# Designing a nanobody against a peptidoglycan deacetylase

The target was a bacterial peptidoglycan-N-acetylglucosamine deacetylase, an enzyme that removes acetyl groups from cell-wall sugars. The site was a surface formed mainly by loops and neighbouring helices.

Target sequence: MLTSSKAEKPKRVALSFDDGPNPTITPRVLEALGRYGIKAAFFVCGANVKRCPCIVKLIDKEGHIVGNHTYSHSFLLTLTGLALGETLKTQEMLRDILGKDMRFFRPPWGISNPFFIRRLKRMGFRIVPFDVIAYDWKKGVKAEDIVMRVKRYVKEGSIVLLHDGDETKEHADRMEVVKAIPGIVESLRALGYEFVRVDEIVGERT

Starting nanobody: QVQLVESGGGLVQAGGSLRLSCAASGSIFRLHATGWYRQAPGKQRELVAAIAVKEITFYADSVKGRFTLSRDNAKNTVYLQMNSLKPEDTAVYYCNVFTGNNYWGQGTQVTVSS

Co-folded model of the target and the binder:
Amino acid sequence: MLTSSKAEKPKRVALSFDDGPNPTITPRVLEALGRYGIKAAFFVCGANVKRCPCIVKLIDKEGHIVGNHTYSHSFLLTLTGLALGETLKTQEMLRDILGKDMRFFRPPWGISNPFFIRRLKRMGFRIVPFDVIAYDWKKGVKAEDIVMRVKRYVKEGSIVLLHDGDETKEHADRMEVVKAIPGIVESLRALGYEFVRVDEIVGERT
Amino acid sequence: QVQLVESGGGLVQAGGSLRLSCAASGSIFRLHATGWYRQAPGKQRELVAAIAVKEITFYADSVKGRFTLSRDNAKNTVYLQMNSLKPEDTAVYYCNVFTGNNYWGQGTQVTVSS
């Protein structure tokens, strides 16, 4: 008698990284994920893409999702709904680099104008949320703190928000995120989680 | 499914204060950005104030210095403290939570008499 697929379905979790690419941090994140055979999502800012287009190619080549995170990471433009022009600028850059339109968008700061979001959805963007925050941007945070927070709040279908950059700043102090990846992966696998891409959680339709 | 309940509205004289609350049923409110909007009769709904995930805040020019947002993650509640109220602040106030979709409460009436 075979076991029920319903009772034995692994719990799903997705990792996602905002504010990249960063020339130092993003390659280290990719290396750490590669050691575990994990694919994730990277929501990139156009200003950072302009500095690091080859890293965007690497993200895509290694089977991760590249998503749009506006151009400048502007709080006011995102909040007021005036970020469409710069979002489309970033989309054009990514199309030129990768030969395809990005299907996924995440608003900077986790906040956005409802009319702007409706417009993006009508244009075919899928908006990718998150429900687990590790507070990995806080001063003095350690990898152990990041692992503990992810482990505490994760549930079936969670999308974890992490950062491989710092808005559009050229330099970012995100090595504690890199150091946390092994602990996140090992501890969540021990709890019965399978790591999937965000498109397996939010669903995709063409 | 997230449901939002606004409370704390009422009738107040100009110069008075009210404190609005937005409480979420469900599990995820505390981790996401929250906005307060208002809609006067015959007007479009307008953004009044918002607090982002990283605690950065926005206030519309018409309320800046008079309204203050705060968030209590343990109670899964966002507050809007409204001081020095004016008749033009009269509206239905709605809270909004963005989690990939926009969720709205049913609204709470604020009436400021001159």

All structures and binding effects described here were predicted by computer, and none was measured. Numbering runs sequentially along each chain rather than by an antibody scheme. Every mutation was made in the binder, and each mutant was built from and compared with the best design so far, called the reference.

## 1. Positions 56 and 100

Isoleucine 56 to leucine in CDR2, with glycine 100 to valine in CDR3, left predicted binding unchanged. Leu56 lay against the target's Phe75 and Trp109, just as isoleucine had. Val100 exchanged a backbone hydrogen bond to the target's Lys121 for nonpolar contact with its Ile127. Gains and losses elsewhere apparently balanced, and the starting design remained the reference.

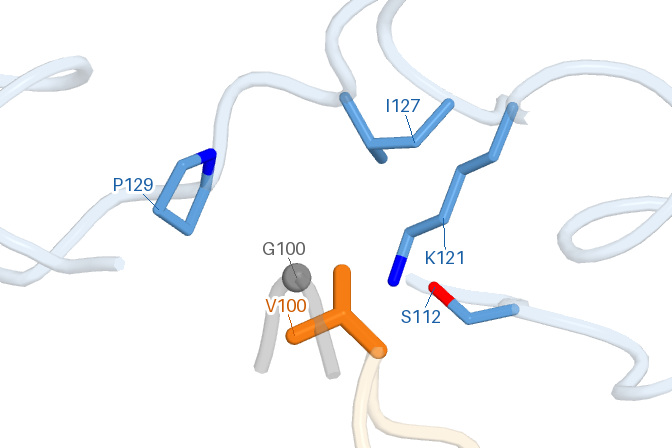
Glycine 100 to valine near the target's Ser112, Lys121, Ile127 and Pro129, with the old residue gray, the new one orange and the target blue. Throughout, dashed lines are the polar contacts of just the one model drawn; the text counts only contacts that most of the models share.

## 2. Positions 33 and 100

Alanine 33 to glycine in CDR1 and glycine 100 to leucine together made no real difference to computed binding. Without its methyl group, residue 33 lost contact with the target's Ile111, which the binder's Phe98 picked up. Leu100 gave up the hydrogen bond to the target's Lys121 and only grazed its Ser112 and Ile127. Neither mutation was kept.

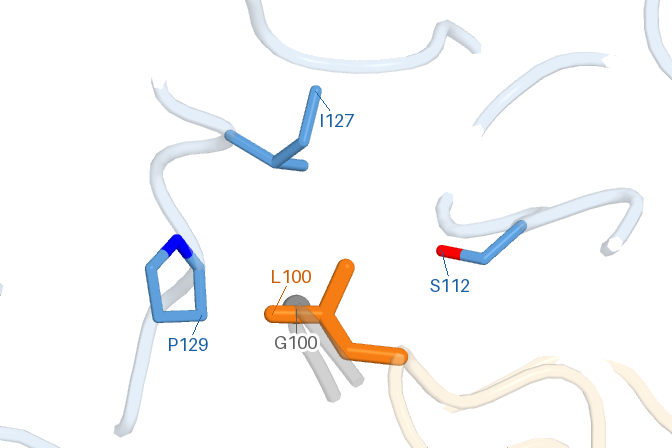
Glycine 100 to leucine, with the target's Ser112, Ile127 and Pro129.

## 3. Positions 57 and 101

Threonine 57 to tryptophan in CDR2, with asparagine 101 to glutamate in CDR3, gave a far poorer predicted binder, and both were dropped. Thr57 had only brushed the target's Phe75, while Asn101 had hydrogen-bonded to its Lys121. The mutant could not be placed reliably on the target, so no new contacts were available to explain the loss.

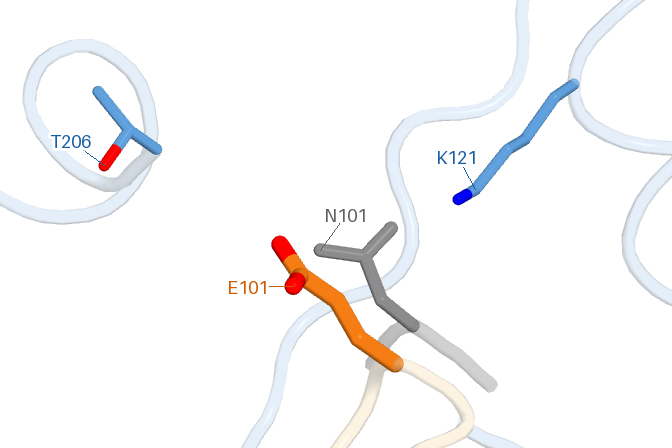
Asparagine 101 to glutamate, with the target's Lys121 and Thr206.

## 4. Position 32

Histidine 32 to asparagine in CDR1 improved predicted binding, and this mutant became the reference. The histidine had rested on the target's Phe130 and hydrogen-bonded to its backbone, whereas the smaller asparagine merely skimmed the target's Gly110.

The binder also shifted. Its Leu31 reached the target's Phe130, its Ala33 formed a backbone hydrogen bond with Gly110, and its Phe98 left Pro107 and Ile117 for Leu79. This reseating may have helped, but mutant 1 had gained the same contacts without benefit, so they were not a full explanation.

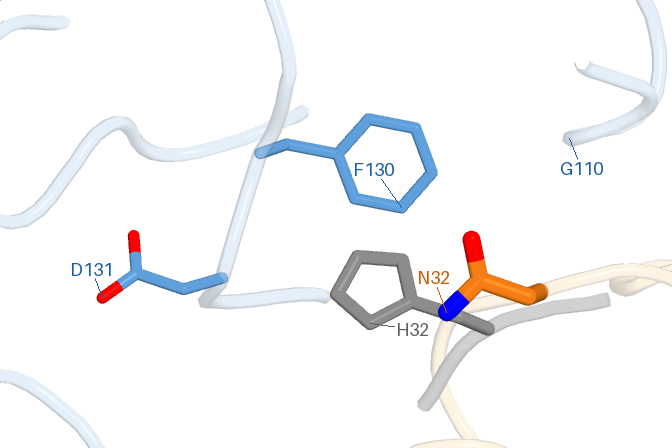
Histidine 32 to asparagine, with the target's Gly110, Phe130 and Asp131.

## 5. Positions 33 and 100

With alanine 33 to glycine and glycine 100 to glutamate, computed binding went up, and both were carried forward. Gly33 kept the backbone hydrogen bond to the target's Gly110 but lost contact with its Ile111. Residue 100 exchanged a backbone hydrogen bond with the target's Ser112 for a salt bridge to its Lys121. The charge pair was a plausible source of the gain, since Gly33 had brought none alongside Leu100, though the glutamate was never tested alone.

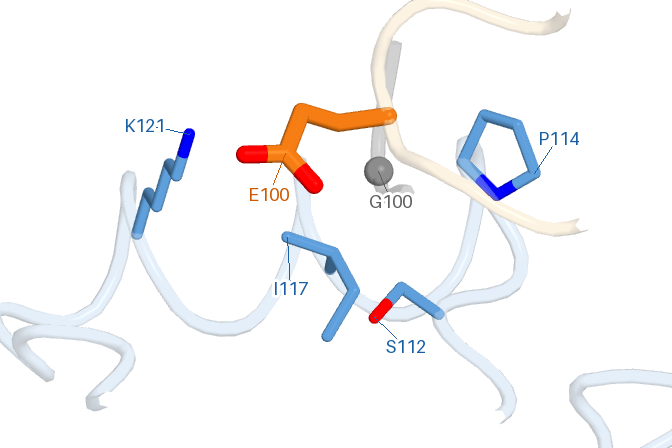
Glycine 100 to glutamate, with the target's Ser112, Pro114, Ile117 and Lys121.

## 6. Position 58

Phenylalanine 58 to isoleucine in CDR2 was computed to be strongly unfavorable, so phenylalanine stayed. Its ring had spanned the target's Phe75, Leu76 and Leu79, a hydrophobic patch on a helix. The shorter, branched isoleucine reached only Phe75. Being nonpolar was apparently not enough without the breadth to cover the patch.

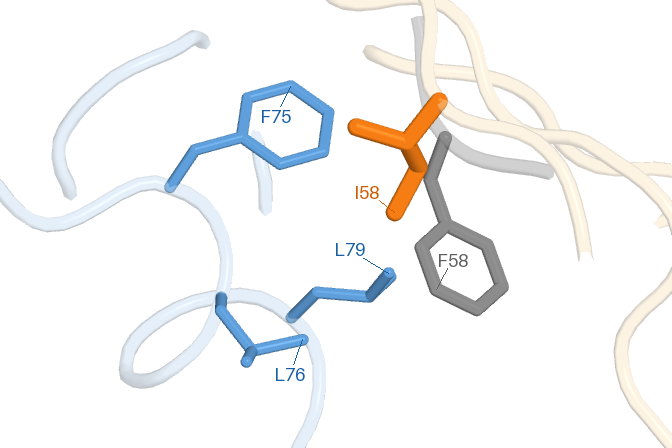
Phenylalanine 58 to isoleucine, with the target's Phe75, Leu76 and Leu79.

## 7. Positions 32 and 99

Predicted binding held steady when asparagine 32 to histidine was combined with threonine 99 to arginine in CDR3, and the reference stood. His32 lightly touched the target's Gly110 and Phe130 without regaining its original hydrogen bond. Residue 99 moved from glancing contact with the target's Ser112 and Pro114 to equally faint contact with its Ile127 and Pro129. The advantage of Asn32 may therefore have depended on its surroundings, or Arg99 may have offset its loss.

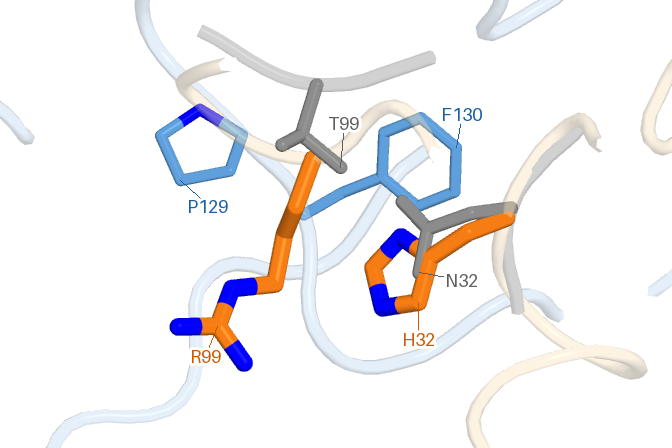
Threonine 99 to arginine and asparagine 32 to histidine near the target's Pro129 and Phe130, with the old binder laid onto the new pose.

## 8. Positions 31 and 58

Leucine 31 to aspartate in CDR1, with phenylalanine 58 to methionine, made binding much less likely by the model, and the pair was discarded. No dependable pose emerged. Leu31 had lain against the target's Phe130 and Asp131, where an aspartate could bury a charge beside a like charge. Methionine removed the ring that had covered the target's helical patch. Either could have been responsible.

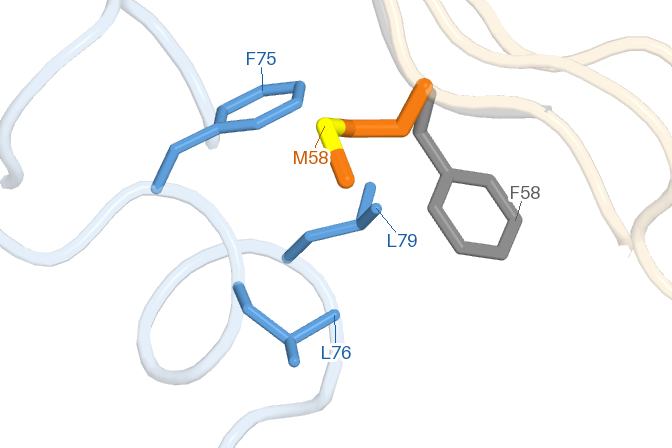
Phenylalanine 58 to methionine near the target's Phe75, Leu76 and Leu79, with the mutant laid onto the earlier design's pose.

## 9. Positions 52 and 98

Computed binding fell steeply with alanine 52 to valine in CDR2 and phenylalanine 98 to leucine in CDR3, so neither was retained. Ala52 had fitted against the target's Phe75 and Trp109. Phe98 had covered the target's Leu79 and Ile111 and made a backbone hydrogen bond with its Ser112. The mutant's position was too uncertain to interpret, but valine may have crowded one spot or leucine underfilled the other.

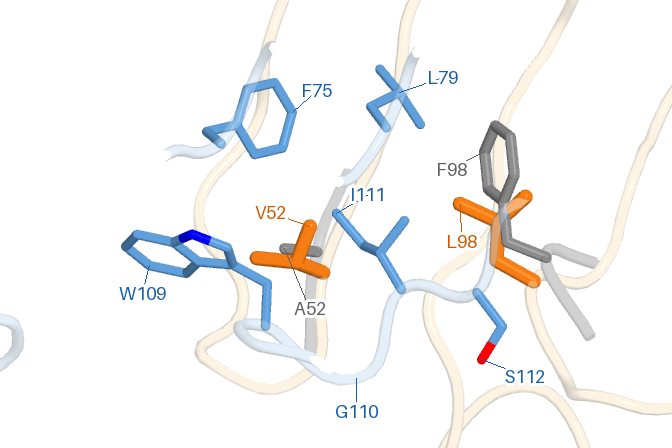
Phenylalanine 98 to leucine and alanine 52 to valine, with the target's Phe75, Leu79, Trp109, Ile111 and Ser112.

## 10. Positions 30 and 54

Arginine 30 to threonine in CDR1 and lysine 54 to glutamate in CDR2 reduced predicted binding and were set aside. Arg30 had leaned on the target's Ile133 and Tyr153, while threonine only brushed its Ile133 and Tyr135. Glu54 stayed against the target's Trp109 and Trp137 but lost the lysine's contact with His163 and salt bridge to Asp19. Reversing the charge near that aspartate probably hurt, although weaker packing at position 30 could have contributed.

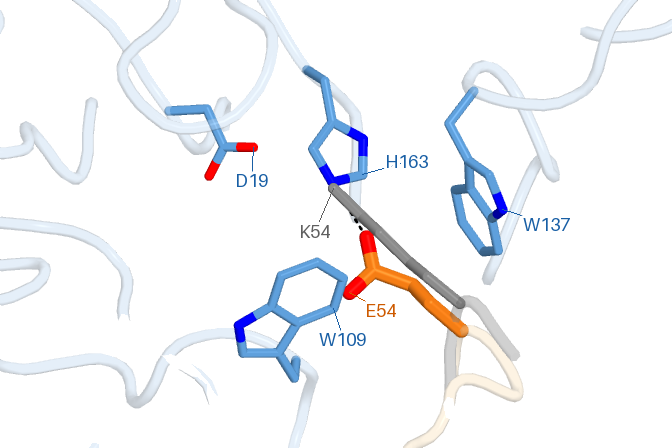
Lysine 54 to glutamate, with the target's Asp19, Trp109, Trp137 and His163.

## 11. Positions 30 and 53

Arginine 30 to glutamate, with valine 53 to leucine in CDR2, produced a better predicted binder that became the reference. Glu30 kept contact with the target's Ile133 and traded its Tyr153 for Tyr135, gaining a hydrogen bond there. Leu53 preserved valine's packing and backbone hydrogen bond with the target's Trp109, and also reached its Phe130 and Trp137. A longer nonpolar chain seemed to suit this aromatic cluster, but the two contributions could not be separated.

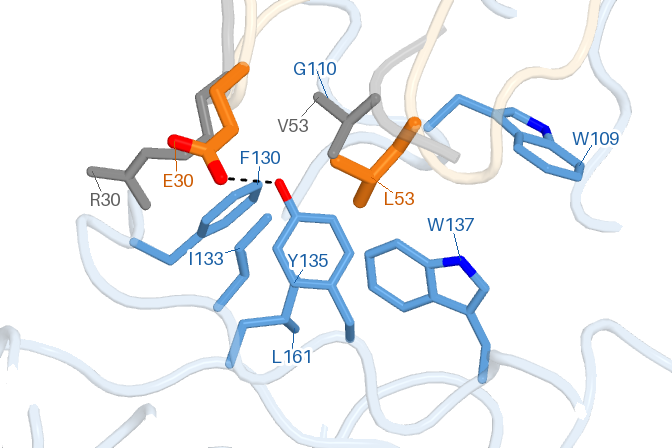
Valine 53 to leucine and arginine 30 to glutamate, with the target's Trp109, Phe130, Ile133, Tyr135 and Trp137.

## 12. Position 57

Threonine 57 to serine was computed to be neutral and was not adopted. Both residues made only marginal contact with the target's Phe75, suggesting that threonine's methyl group contributed little.

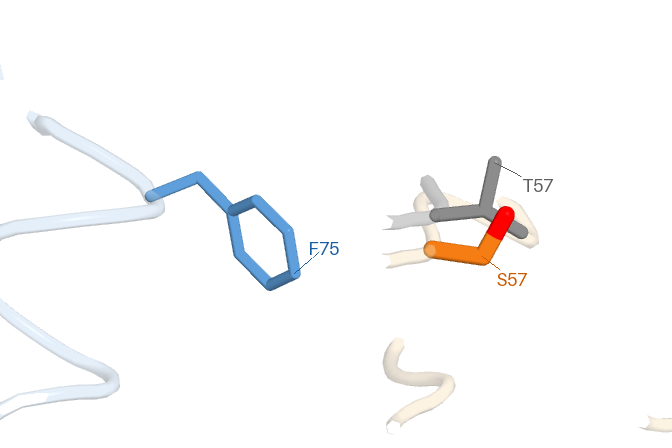
Threonine 57 to serine, with the target's Phe75.

## 13. Positions 54 and 56

Lysine 54 to valine, with isoleucine 56 to methionine, sharply reduced predicted binding, and the reference stood. Despite lying near the target's positive Arg174, Lys54 had by then formed salt bridges to its Asp19 and Asp166. Valine lost these while still touching the target's Trp109 and Trp137. Met56 kept isoleucine's contacts with the target's Phe75 and Trp109. Farther away, the binder's Glu30 came off the target's Ile133 and Tyr135. As in mutant 10, losing the positive charge was a likely but unisolated cause.

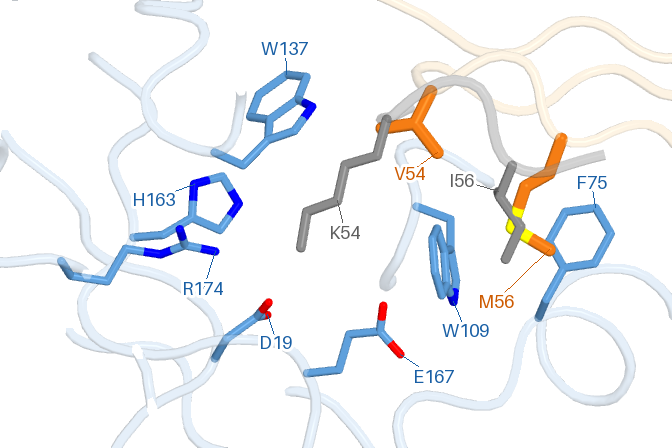
Lysine 54 to valine and isoleucine 56 to methionine, with the target's Asp19, Phe75, Trp109, Trp137 and Arg174.

## 14. Position 98

After phenylalanine 98 to tyrosine, predicted binding was essentially the same, and phenylalanine was retained. Tyrosine reproduced the packing on the target's Leu79 and Ile111 and the backbone hydrogen bond with its Ser112. The added hydroxyl appeared to be tolerated without finding a partner.

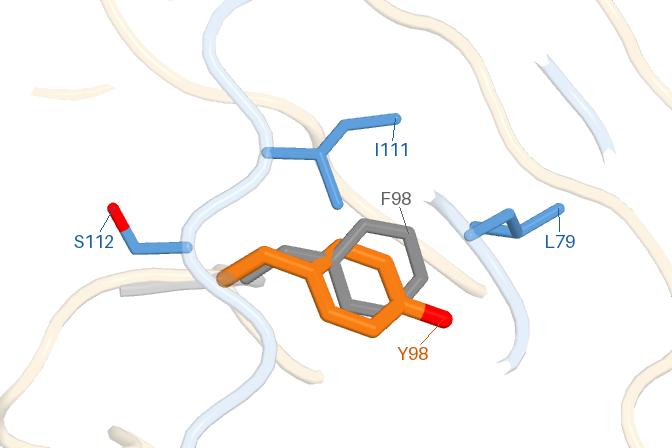
Phenylalanine 98 to tyrosine, with the target's Leu79, Ile111 and Ser112.

## 15. Positions 33 and 57

Glycine 33 to serine together with threonine 57 to valine was computed to be highly unfavorable, and both were rejected. Ser33 lost the backbone hydrogen bond with the target's Gly110, instead bonding to the backbone of its Trp109 and touching its Ile111. Val57, like threonine, hardly met the target's Phe75. Serine may have disturbed the close backbone pairing that glycine and alanine allowed, though an effect of valine could not be excluded.

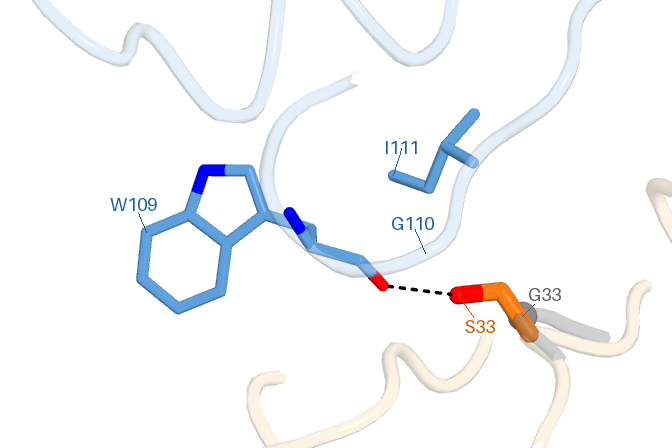
Glycine 33 to serine, with the target's Trp109, Gly110 and Ile111.

## The resulting design

The best design was mutant 11, which carried Glu30, Asn32, Gly33, Leu53 and Glu100. It was a far better predicted binder than the starting nanobody, and its interface was modelled with confidence.

Final sequence: QVQLVESGGGLVQAGGSLRLSCAASGSIFELNGTGWYRQAPGKQRELVAAIALKEITFYADSVKGRFTLSRDNAKNTVYLQMNSLKPEDTAVYYCNVFTENNYWGQGTQVTVSS

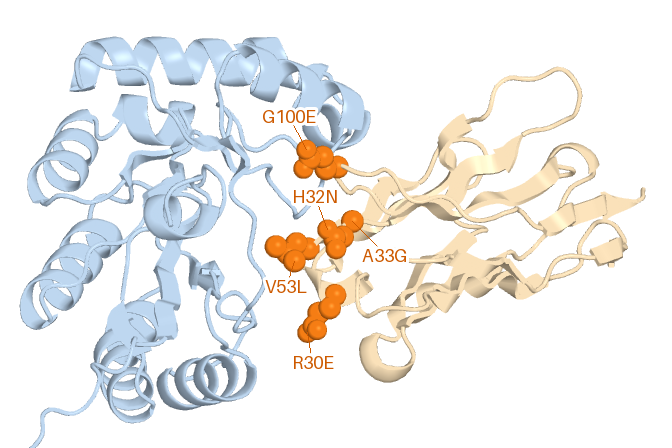
The whole final complex, with the target pale blue, the binder pale orange and the side chains that differ from the start as orange spheres.

## What the target wanted from a binder

The predictions favored broad nonpolar coverage. The clearest case was the binder's Phe58 across the target's Phe75, Leu76 and Leu79. Binder position 98 took phenylalanine or tyrosine against the target's Leu79 and Ile111. The binder's Leu31, Ala52, Leu53 and Ile56 completed the packing around the target's Phe75, Trp109, Phe130 and Trp137, while the backbones of binder residues 33, 53 and 98 paired with the target loop from Trp109 to Ser112.

The favored designs also matched the target's polar groups, with Lys54 facing its Asp19 and Asp166, Glu100 facing its Lys121, and Glu30 hydrogen-bonded to its Tyr135. Asparagine helped at binder position 32, at least in the starting context, and position 57 accepted threonine or serine.

The predictions argued most directly against replacing the ring at binder position 58 with a smaller aliphatic side chain. On the weaker evidence of paired mutations, they also disfavored removing the positive charge at 54, aspartate at 31, serine at 33, valine at 52, leucine at 98, tryptophan or valine at 57, and glutamate at 101.